Engineer: The target is the copper chaperone PCu(A)C from Actinomycetes, possibly just one domain of it: MRKLVKATNATLALSALLLITGCGAGPDAQTRLTSKLTDGVEANIGDLRMVNTLLVAQPDGSAVLVGTVINNGNKSDRISSITTGGFEATLTPFAPALNIGGKAVFSGDSANAIAVFTDLNAKIGDHVLVEFTFSGAGKLKANLLVREKSAEFANVSGAPLVN

The starting design is an 87-residue minibinder: SPYSVEEIYEVSERELLADEEFRKPFEKYKPIFEEAKKIVEKVGEKLTLKELWEELKKFLEKKGEKDDTLASMVKYFVQLYFLLRNQ

Predicted starting complex, target first:
């Protein structure tokens, strides 16, 4: 089995202390906010939450989605498509399921889905407006940062998960 | 090593048959899927993804099938073909 991307969780646990609890503010809260603002998009539609979502440019001009979509709702859903500017990502498996309490994970050791934009040729550092279409929740647009395939993203690949 | 068209078809078939929502539609339309496979075998190497999908849309229109689920599943097969054929 080939692992596609290891998830990086460099999160420090002190964020709650910034809320004026008397001893409250700590460096962890600032670290988490800075990380979220620079690394990936967070967004919601209905009871679905998208976190840490961005694109990783590949040497061949493709772009691979990384991030997670979480279903906190009482209804199952699916990702029926992911599109930008007339390009459609190839999703494996077909229309990834978002079961109640479940998630679609697009990177790391727990990945259960892959999304690849072939021939996108996105420029590293640009933002790309991507539309997620959910069968139940509807359409969510997110402006995704394009990152280089290096460092924490060095192993991000559009190769399908091997069974 | 590259996947053959048959192997790519089998990947799509396995995923669709395993999914509760798509199993019955796939079984219903399997003969049309087999015809689509033959089209991909014949012309797929000559065409871009968009061109091949346009050819298969024309094929589906000729069959008189206007089922959006069928169209989505055939489109998925085309997408897998381009993802996997040069792996």
């Amino acid at each position: 089995m080939r692992k596609l991307v290891k998830a990086t969780n460099a999160t420090l646990a002190l964020s709650a202390l910034l809320l004026i609890t008397g001893c409250g503010a700590g460096p962890d809260a600032q670290t988490r906010l800075t990380s979220k603002l620079t690394d990936g998009v967070e967004a919601n539609i209905g009871d679905l939450r998208m976190v840490n979502t961005l694109l990783v440019a590949q040497p061949d001009g493709s772009a691979v989605l990384v991030g997670t979509v979480i279903n906190n709702g009482n209804k199952s859903d699916r990702i029926s498509s992911i599109t930008t500017g007339g390009f459609e990502a190839t999703l494996t498996p077909f229309a990834p399921a978002l079961n109640i309490g479940g998630k679609a994970v697009f990177s790391g050791d727990s990945a259960n889905a892959i999304a690849v934009f072939t021939d996108l040729n996105a420029k590293i550092g640009d933002h790309v407006l991507v539309e997620f279409t959910f069968s139940g929740a509807g359409k969510l647009k997110a402006n995704l940062l394009v990152r280089e395939k290096s460092a924490e993203f060095a192993n991000v690949s559009g190769a399908p998960l091997v069974n | 090593s590259p996947y053959s068209v048959e192997e790519i078809y089998e990947v799509s078939e396995r995923e669709l048959l395993a999914d509760e929502e798509f199993r019955k539609p796939f079984e219903k339309y399997k003969p049309i899927f087999e015809e689509a496979k033959k089209i991909v075998e014949k012309v797929g190497e000559k065409l871009t993804l968009k061109e091949l999908w346009e050819e298969l849309k024309k094929f589906l229109e000729k069959k008189g099938e206007k089922d959006d689920t069928l169209a989505s599943m055939v489109k998925y097969f085309v997408q897998l073909y381009f993802l996997l054929r040069n792996q």

How does it sit?

Analyst: Binder helix 4 lies across the target's Glu88, Thr90, Thr92 and Phe94, reaching Val116 and Pro160. The binder's Leu16 and Phe22 also pack against Phe94, while its Asp19 and Glu21 form salt bridges with target Arg78. All structures and outcomes here are model predictions, untested by experiment.

Engineer: Take each change to the binder against the parent, the best design so far. What about p.Tyr76Trp, where the helix 4 tyrosine packs on target Thr92 and Phe94?

Analyst: It is predicted to be strongly beneficial, and becomes the parent. Trp76 keeps Phe94 and hydrogen-bonds to the backbone of target Leu91, while binder Val11 gains target Val162. The indole probably suits this spot by combining a broad face with a hydrogen-bond donor.

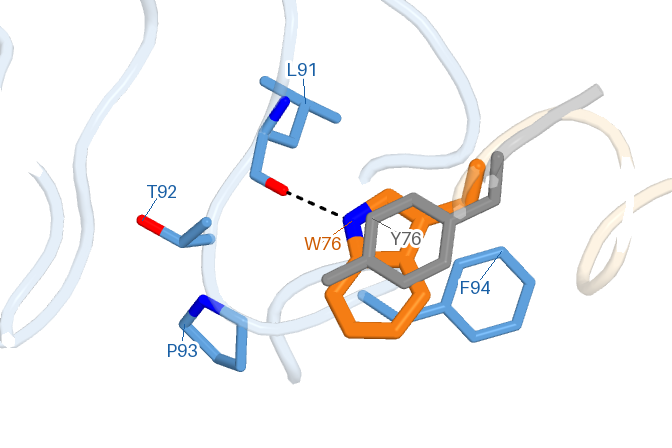
The p.Tyr76Trp change near target Leu91, Thr92, Pro93 and Phe94, with the old side chain gray, the new one orange and target residues blue. Only one of the repeated predictions is pictured each time, with dashes for its possible hydrogen bonds; the text goes by what most predictions agree on, which may be fewer bonds.

Engineer: And p.Phe22Val with p.Trp76Thr? Phe22, in helix 2, touches target Arg78, Phe94 and Ala95, and Trp76 holds Leu91 and Phe94.

Analyst: The pair is predicted to be strongly deleterious, and no reliable binding arrangement emerges. Shrinking both aromatics probably uncovers target Phe94, though the blame cannot be divided.

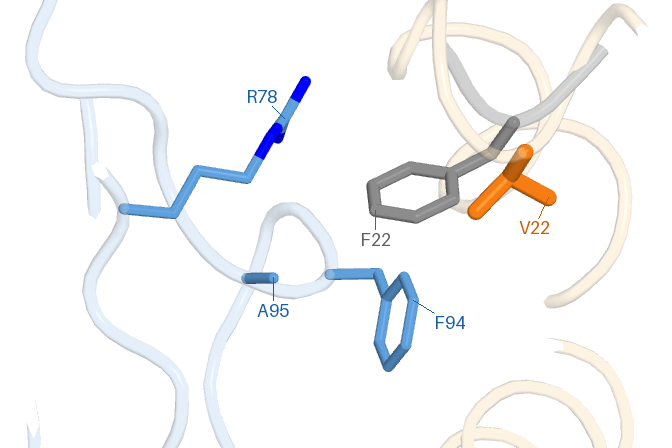
The p.Phe22Val change overlaid on the parent's pose, near target Arg78, Phe94 and Ala95.

Engineer: Lys75, in helix 4, forms a salt bridge with target Glu88. What does p.Lys75Tyr do?

Analyst: A large deleterious effect is predicted. Tyrosine hydrogen-bonds to Glu88, but the binder shifts and its Glu15 leaves target Pro93. A neutral hydroxyl seems a poor substitute for the positive charge.

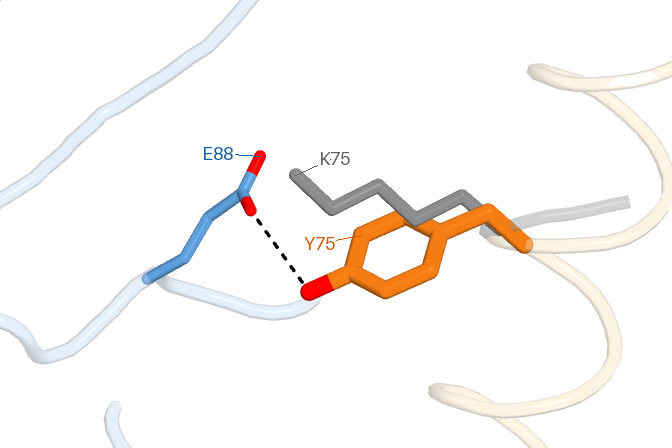
The p.Lys75Tyr change beside target Glu88.

Engineer: How about p.Gln79Leu with p.Arg85Lys, both in helix 4? Gln79 hydrogen-bonds to target Glu88 and touches Thr90; Arg85 has no lasting target contact.

Analyst: Together they are predicted to be beneficial, and both carry forward. Leu79 packs against Glu88 and Thr90, with a backbone hydrogen bond to Thr90, although binder Val11 and Glu15 lose their contacts. Lys85 remains unengaged. Better nonpolar packing at 79 is plausible, but neither change is isolated.

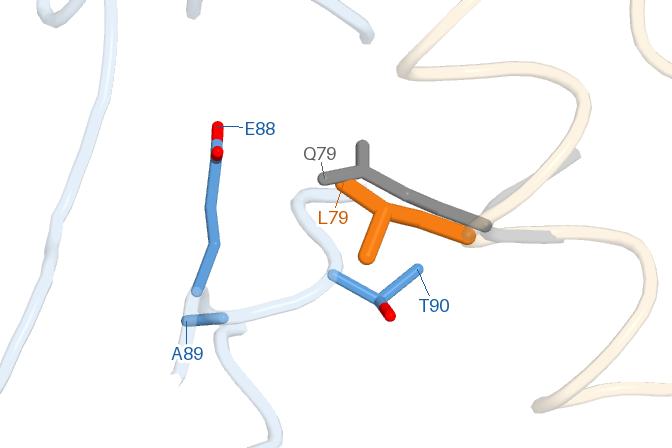
The p.Gln79Leu change near target Glu88, Ala89 and Thr90.

Engineer: What of p.Phe22Met with p.Leu79Val? These alter the ring against target Arg78, Phe94 and Ala95, and the leucine against Glu88 and Thr90.

Analyst: This variant is predicted to be strongly deleterious, with no dependable placement on the target. Methionine lacks a flat face, and valine is shorter and less suited to helices; either could matter.

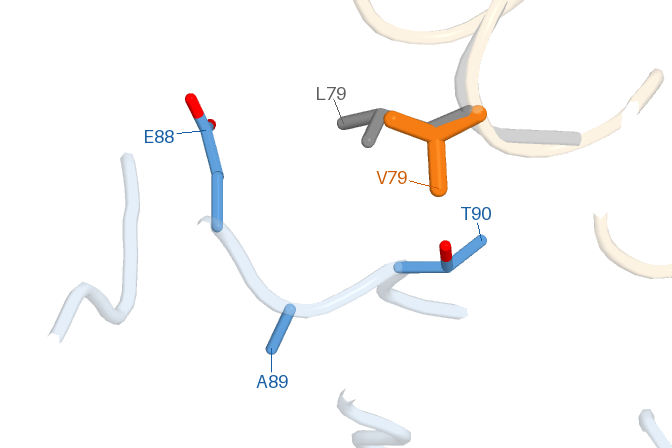
The p.Leu79Val change overlaid on the parent's pose, near target Glu88, Ala89 and Thr90.

Engineer: Ser72, in helix 4, touches target Phe94. How does p.Ser72Ala fare?

Analyst: It is predicted to be neutral, so the parent keeps serine. Alanine also touches Phe94, suggesting the hydroxyl contributes little.

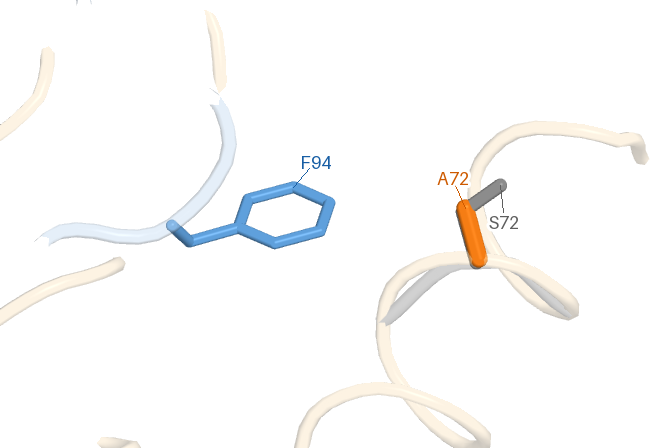
The p.Ser72Ala change beside target Phe94, with the parent overlaid on the new pose.

Engineer: Consider p.Lys75Tyr with p.Leu80Tyr. Lys75 pairs with target Glu88, and Leu80, in helix 4, only grazes Thr90 and Thr92.

Analyst: The prediction is strongly deleterious, with the binder's position unresolved. Losing the salt bridge may be enough, judging from the earlier Tyr75 variant, so Tyr80's own effect is unknown.

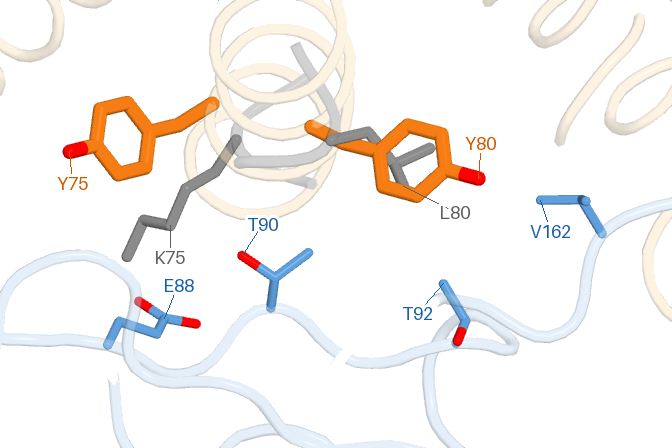
The p.Lys75Tyr and p.Leu80Tyr changes overlaid on the parent's pose, near target Glu88, Thr90, Thr92 and Val162.

Engineer: And the reversion p.Trp76Tyr, replacing the indole that contacts target Leu91 and Phe94?

Analyst: It is predicted to be strongly deleterious. Yet Tyr76 packs on Phe94 and hydrogen-bonds to the backbone of Leu91 and Phe94, while binder Tyr3 and Leu80 gain target Val162 and Thr90, respectively. These contacts don't explain the loss; perhaps the larger indole fills the space better.

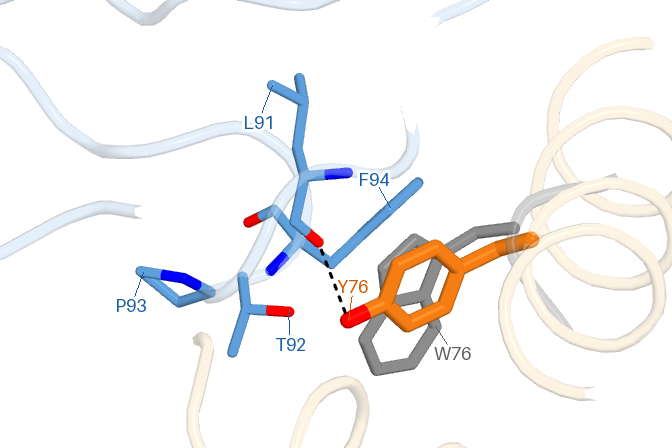
The p.Trp76Tyr change near target Leu91, Thr92, Pro93 and Phe94.

Engineer: Tyr3, in the binder's opening loop, just brushes target Val162. What happens with p.Tyr3Asp?

Analyst: The effect is predicted to be strongly deleterious. Asp3 makes no stable target contact, and the binder sits differently. So faint an original contact hardly accounts for that.

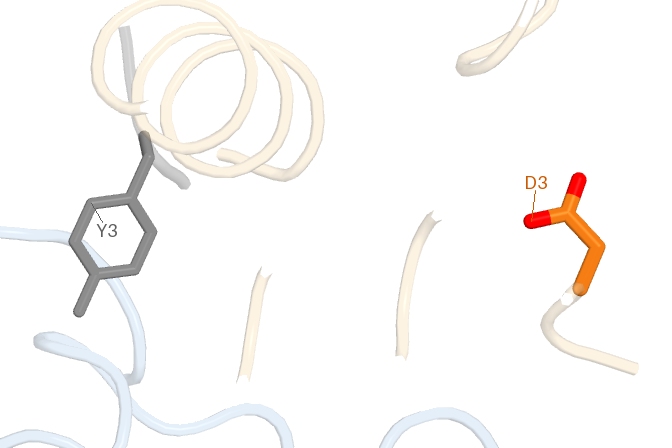
The p.Tyr3Asp change, with the parent overlaid on the new pose and no target residue close enough to draw.

Engineer: What about p.Asp19Glu, at the loop residue that forms a salt bridge with target Arg78?

Analyst: It is predicted to be strongly deleterious, leaving no trustworthy complex. The charge is unchanged, so the extra length may disturb the bridge or the binder's loop.

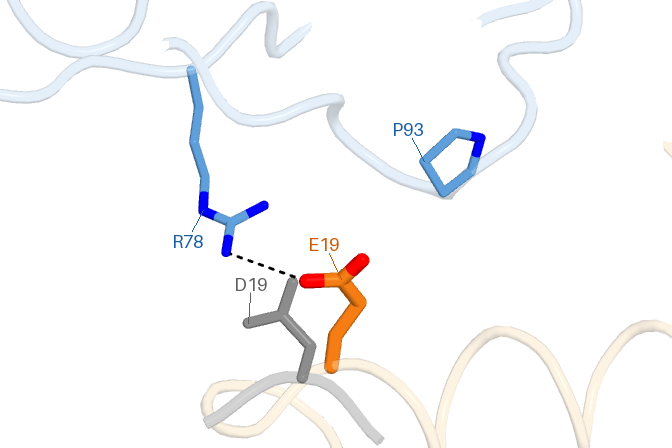
The p.Asp19Glu change near target Arg78 and Pro93.

Engineer: And p.Phe22Glu, replacing the ring against target Arg78, Phe94 and Ala95?

Analyst: A deleterious effect is predicted. Glu22 touches Arg78 and Phe94 and forms a salt bridge with Arg78, but Ala95 is lost and the binder shifts. The charge pair apparently cannot repay the lost aromatic packing.

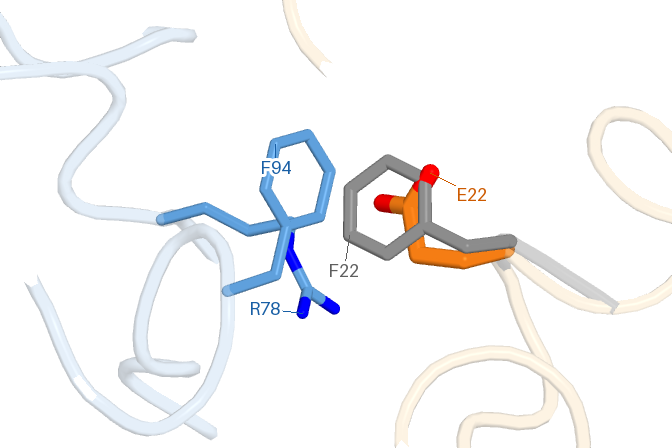
The p.Phe22Glu change near target Arg78 and Phe94, with the parent overlaid on the new pose.

Engineer: Suppose p.Phe22Tyr accompanies p.Trp76Phe. Both original rings touch target Phe94, with Phe22 also on Arg78 and Ala95, and Trp76 bonded to Leu91.

Analyst: That is predicted to be strongly deleterious. Both new rings retain only Phe94. Binder Ser72 and Met73 lose Phe94, though Glu15 regains target Pro93. Aromatic character alone seems insufficient, but the changes cannot be judged separately.

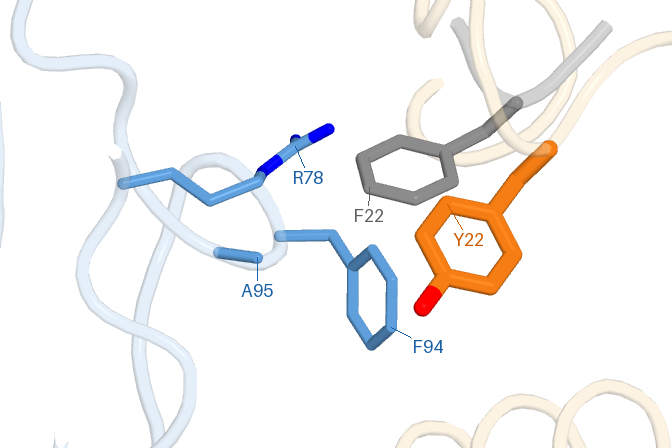
The p.Phe22Tyr change near target Arg78, Phe94 and Ala95.

Engineer: In helix 1, Arg14 has no persistent target contact and Glu15 skims target Pro93. How do p.Arg14Leu and p.Glu15Asp fare together?

Analyst: They are predicted to be strongly deleterious, and the binder finds no convincing position. The parent's contacts offer little explanation, although aspartate may weaken the helix.

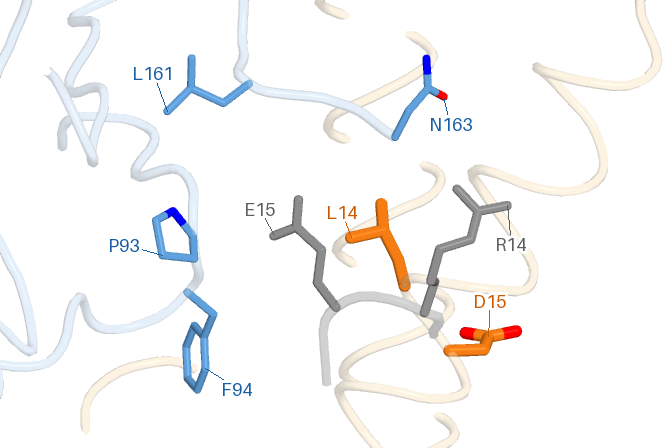
The p.Arg14Leu and p.Glu15Asp changes overlaid on the parent's pose, near target Pro93, Phe94, Leu161 and Asn163.

Engineer: And p.Arg14Ala alone, at that same unengaged arginine?

Analyst: It too is predicted to be strongly deleterious, without a reliable pose. Arg14 therefore seems to matter, perhaps through its charge or by stabilizing the binder, though its contacts don't show why.

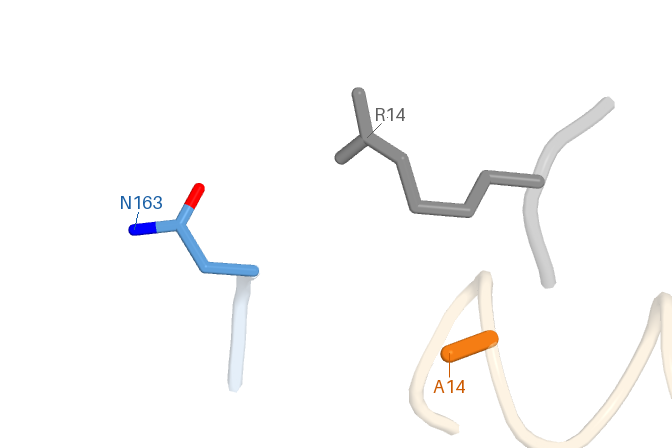
The p.Arg14Ala change overlaid on the parent's pose, near target Asn163.

Engineer: Leu79 packs against target Glu88 and Thr90. What does p.Leu79Glu do?

Analyst: The prediction is a large deleterious effect. Glu79 still touches Thr90 but brings a negative charge close to Glu88, so repulsion is a likely cause.

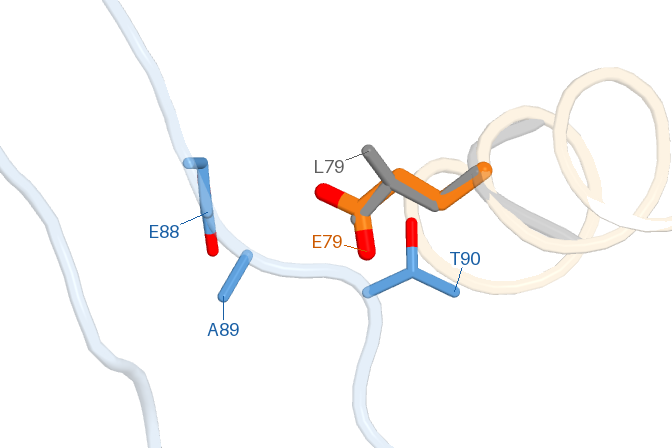
The p.Leu79Glu change near target Glu88, Ala89 and Thr90, with the parent overlaid on the new pose.

Engineer: Val11, in helix 1, has no consistent target contact in this parent. What about p.Val11Phe?

Analyst: It is predicted to be beneficial, and is kept. Phe11 packs against target Thr92, Pro160 and Val162. Binder Tyr3 also settles on Val162, and Glu15 forms a salt bridge with target Arg2. The ring probably reaches a largely nonpolar patch that valine is too short to cover.

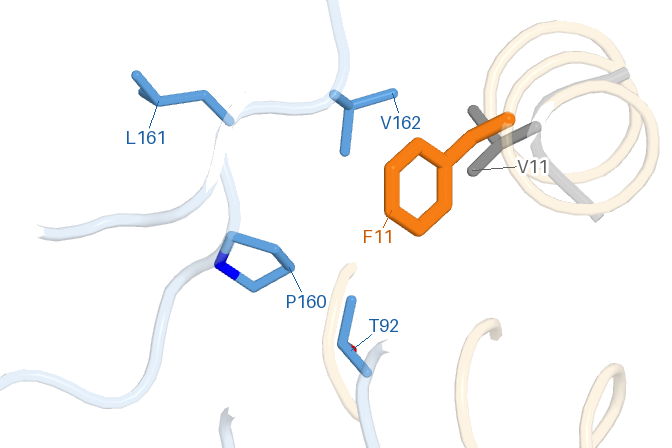
The p.Val11Phe change near target Thr92, Pro160, Leu161 and Val162.

Engineer: Which design is best overall?

Analyst: The one combining p.Val11Phe, p.Tyr76Trp, p.Gln79Leu and p.Arg85Lys: SPYSVEEIYEFSERELLADEEFRKPFEKYKPIFEEAKKIVEKVGEKLTLKELWEELKKFLEKKGEKDDTLASMVKWFVLLYFLLKNQ

It is predicted to be far better than the start, with a confidently modelled interface in which binder Arg14 now hydrogen-bonds to the backbone of target Val162.

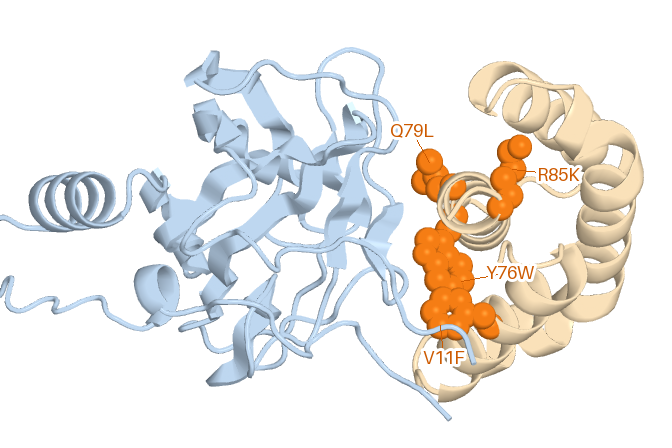
The final complex, with the target pale blue, the binder pale orange and side chains that differ from the start as orange spheres.

Engineer: So what does this target want from a binder?

Analyst: The predictions favor surrounding target Phe94 with the binder's Trp76 and Phe22, supported by Leu16, Met73 and a small residue at 72. They favor leucines at 79, 80 and 83 over target Thr90, and Phe11 and Leu84 against Pro160 and Val162. The preferred charge pairs are binder Lys75 with target Glu88, and binder Asp19 and Glu21 with target Arg78.

They disfavor smaller rings at 76, an acid at 22 or 79, lengthening Asp19 and removing Lys75's charge. They also favor keeping binder Tyr3 and Arg14, however peripheral those look.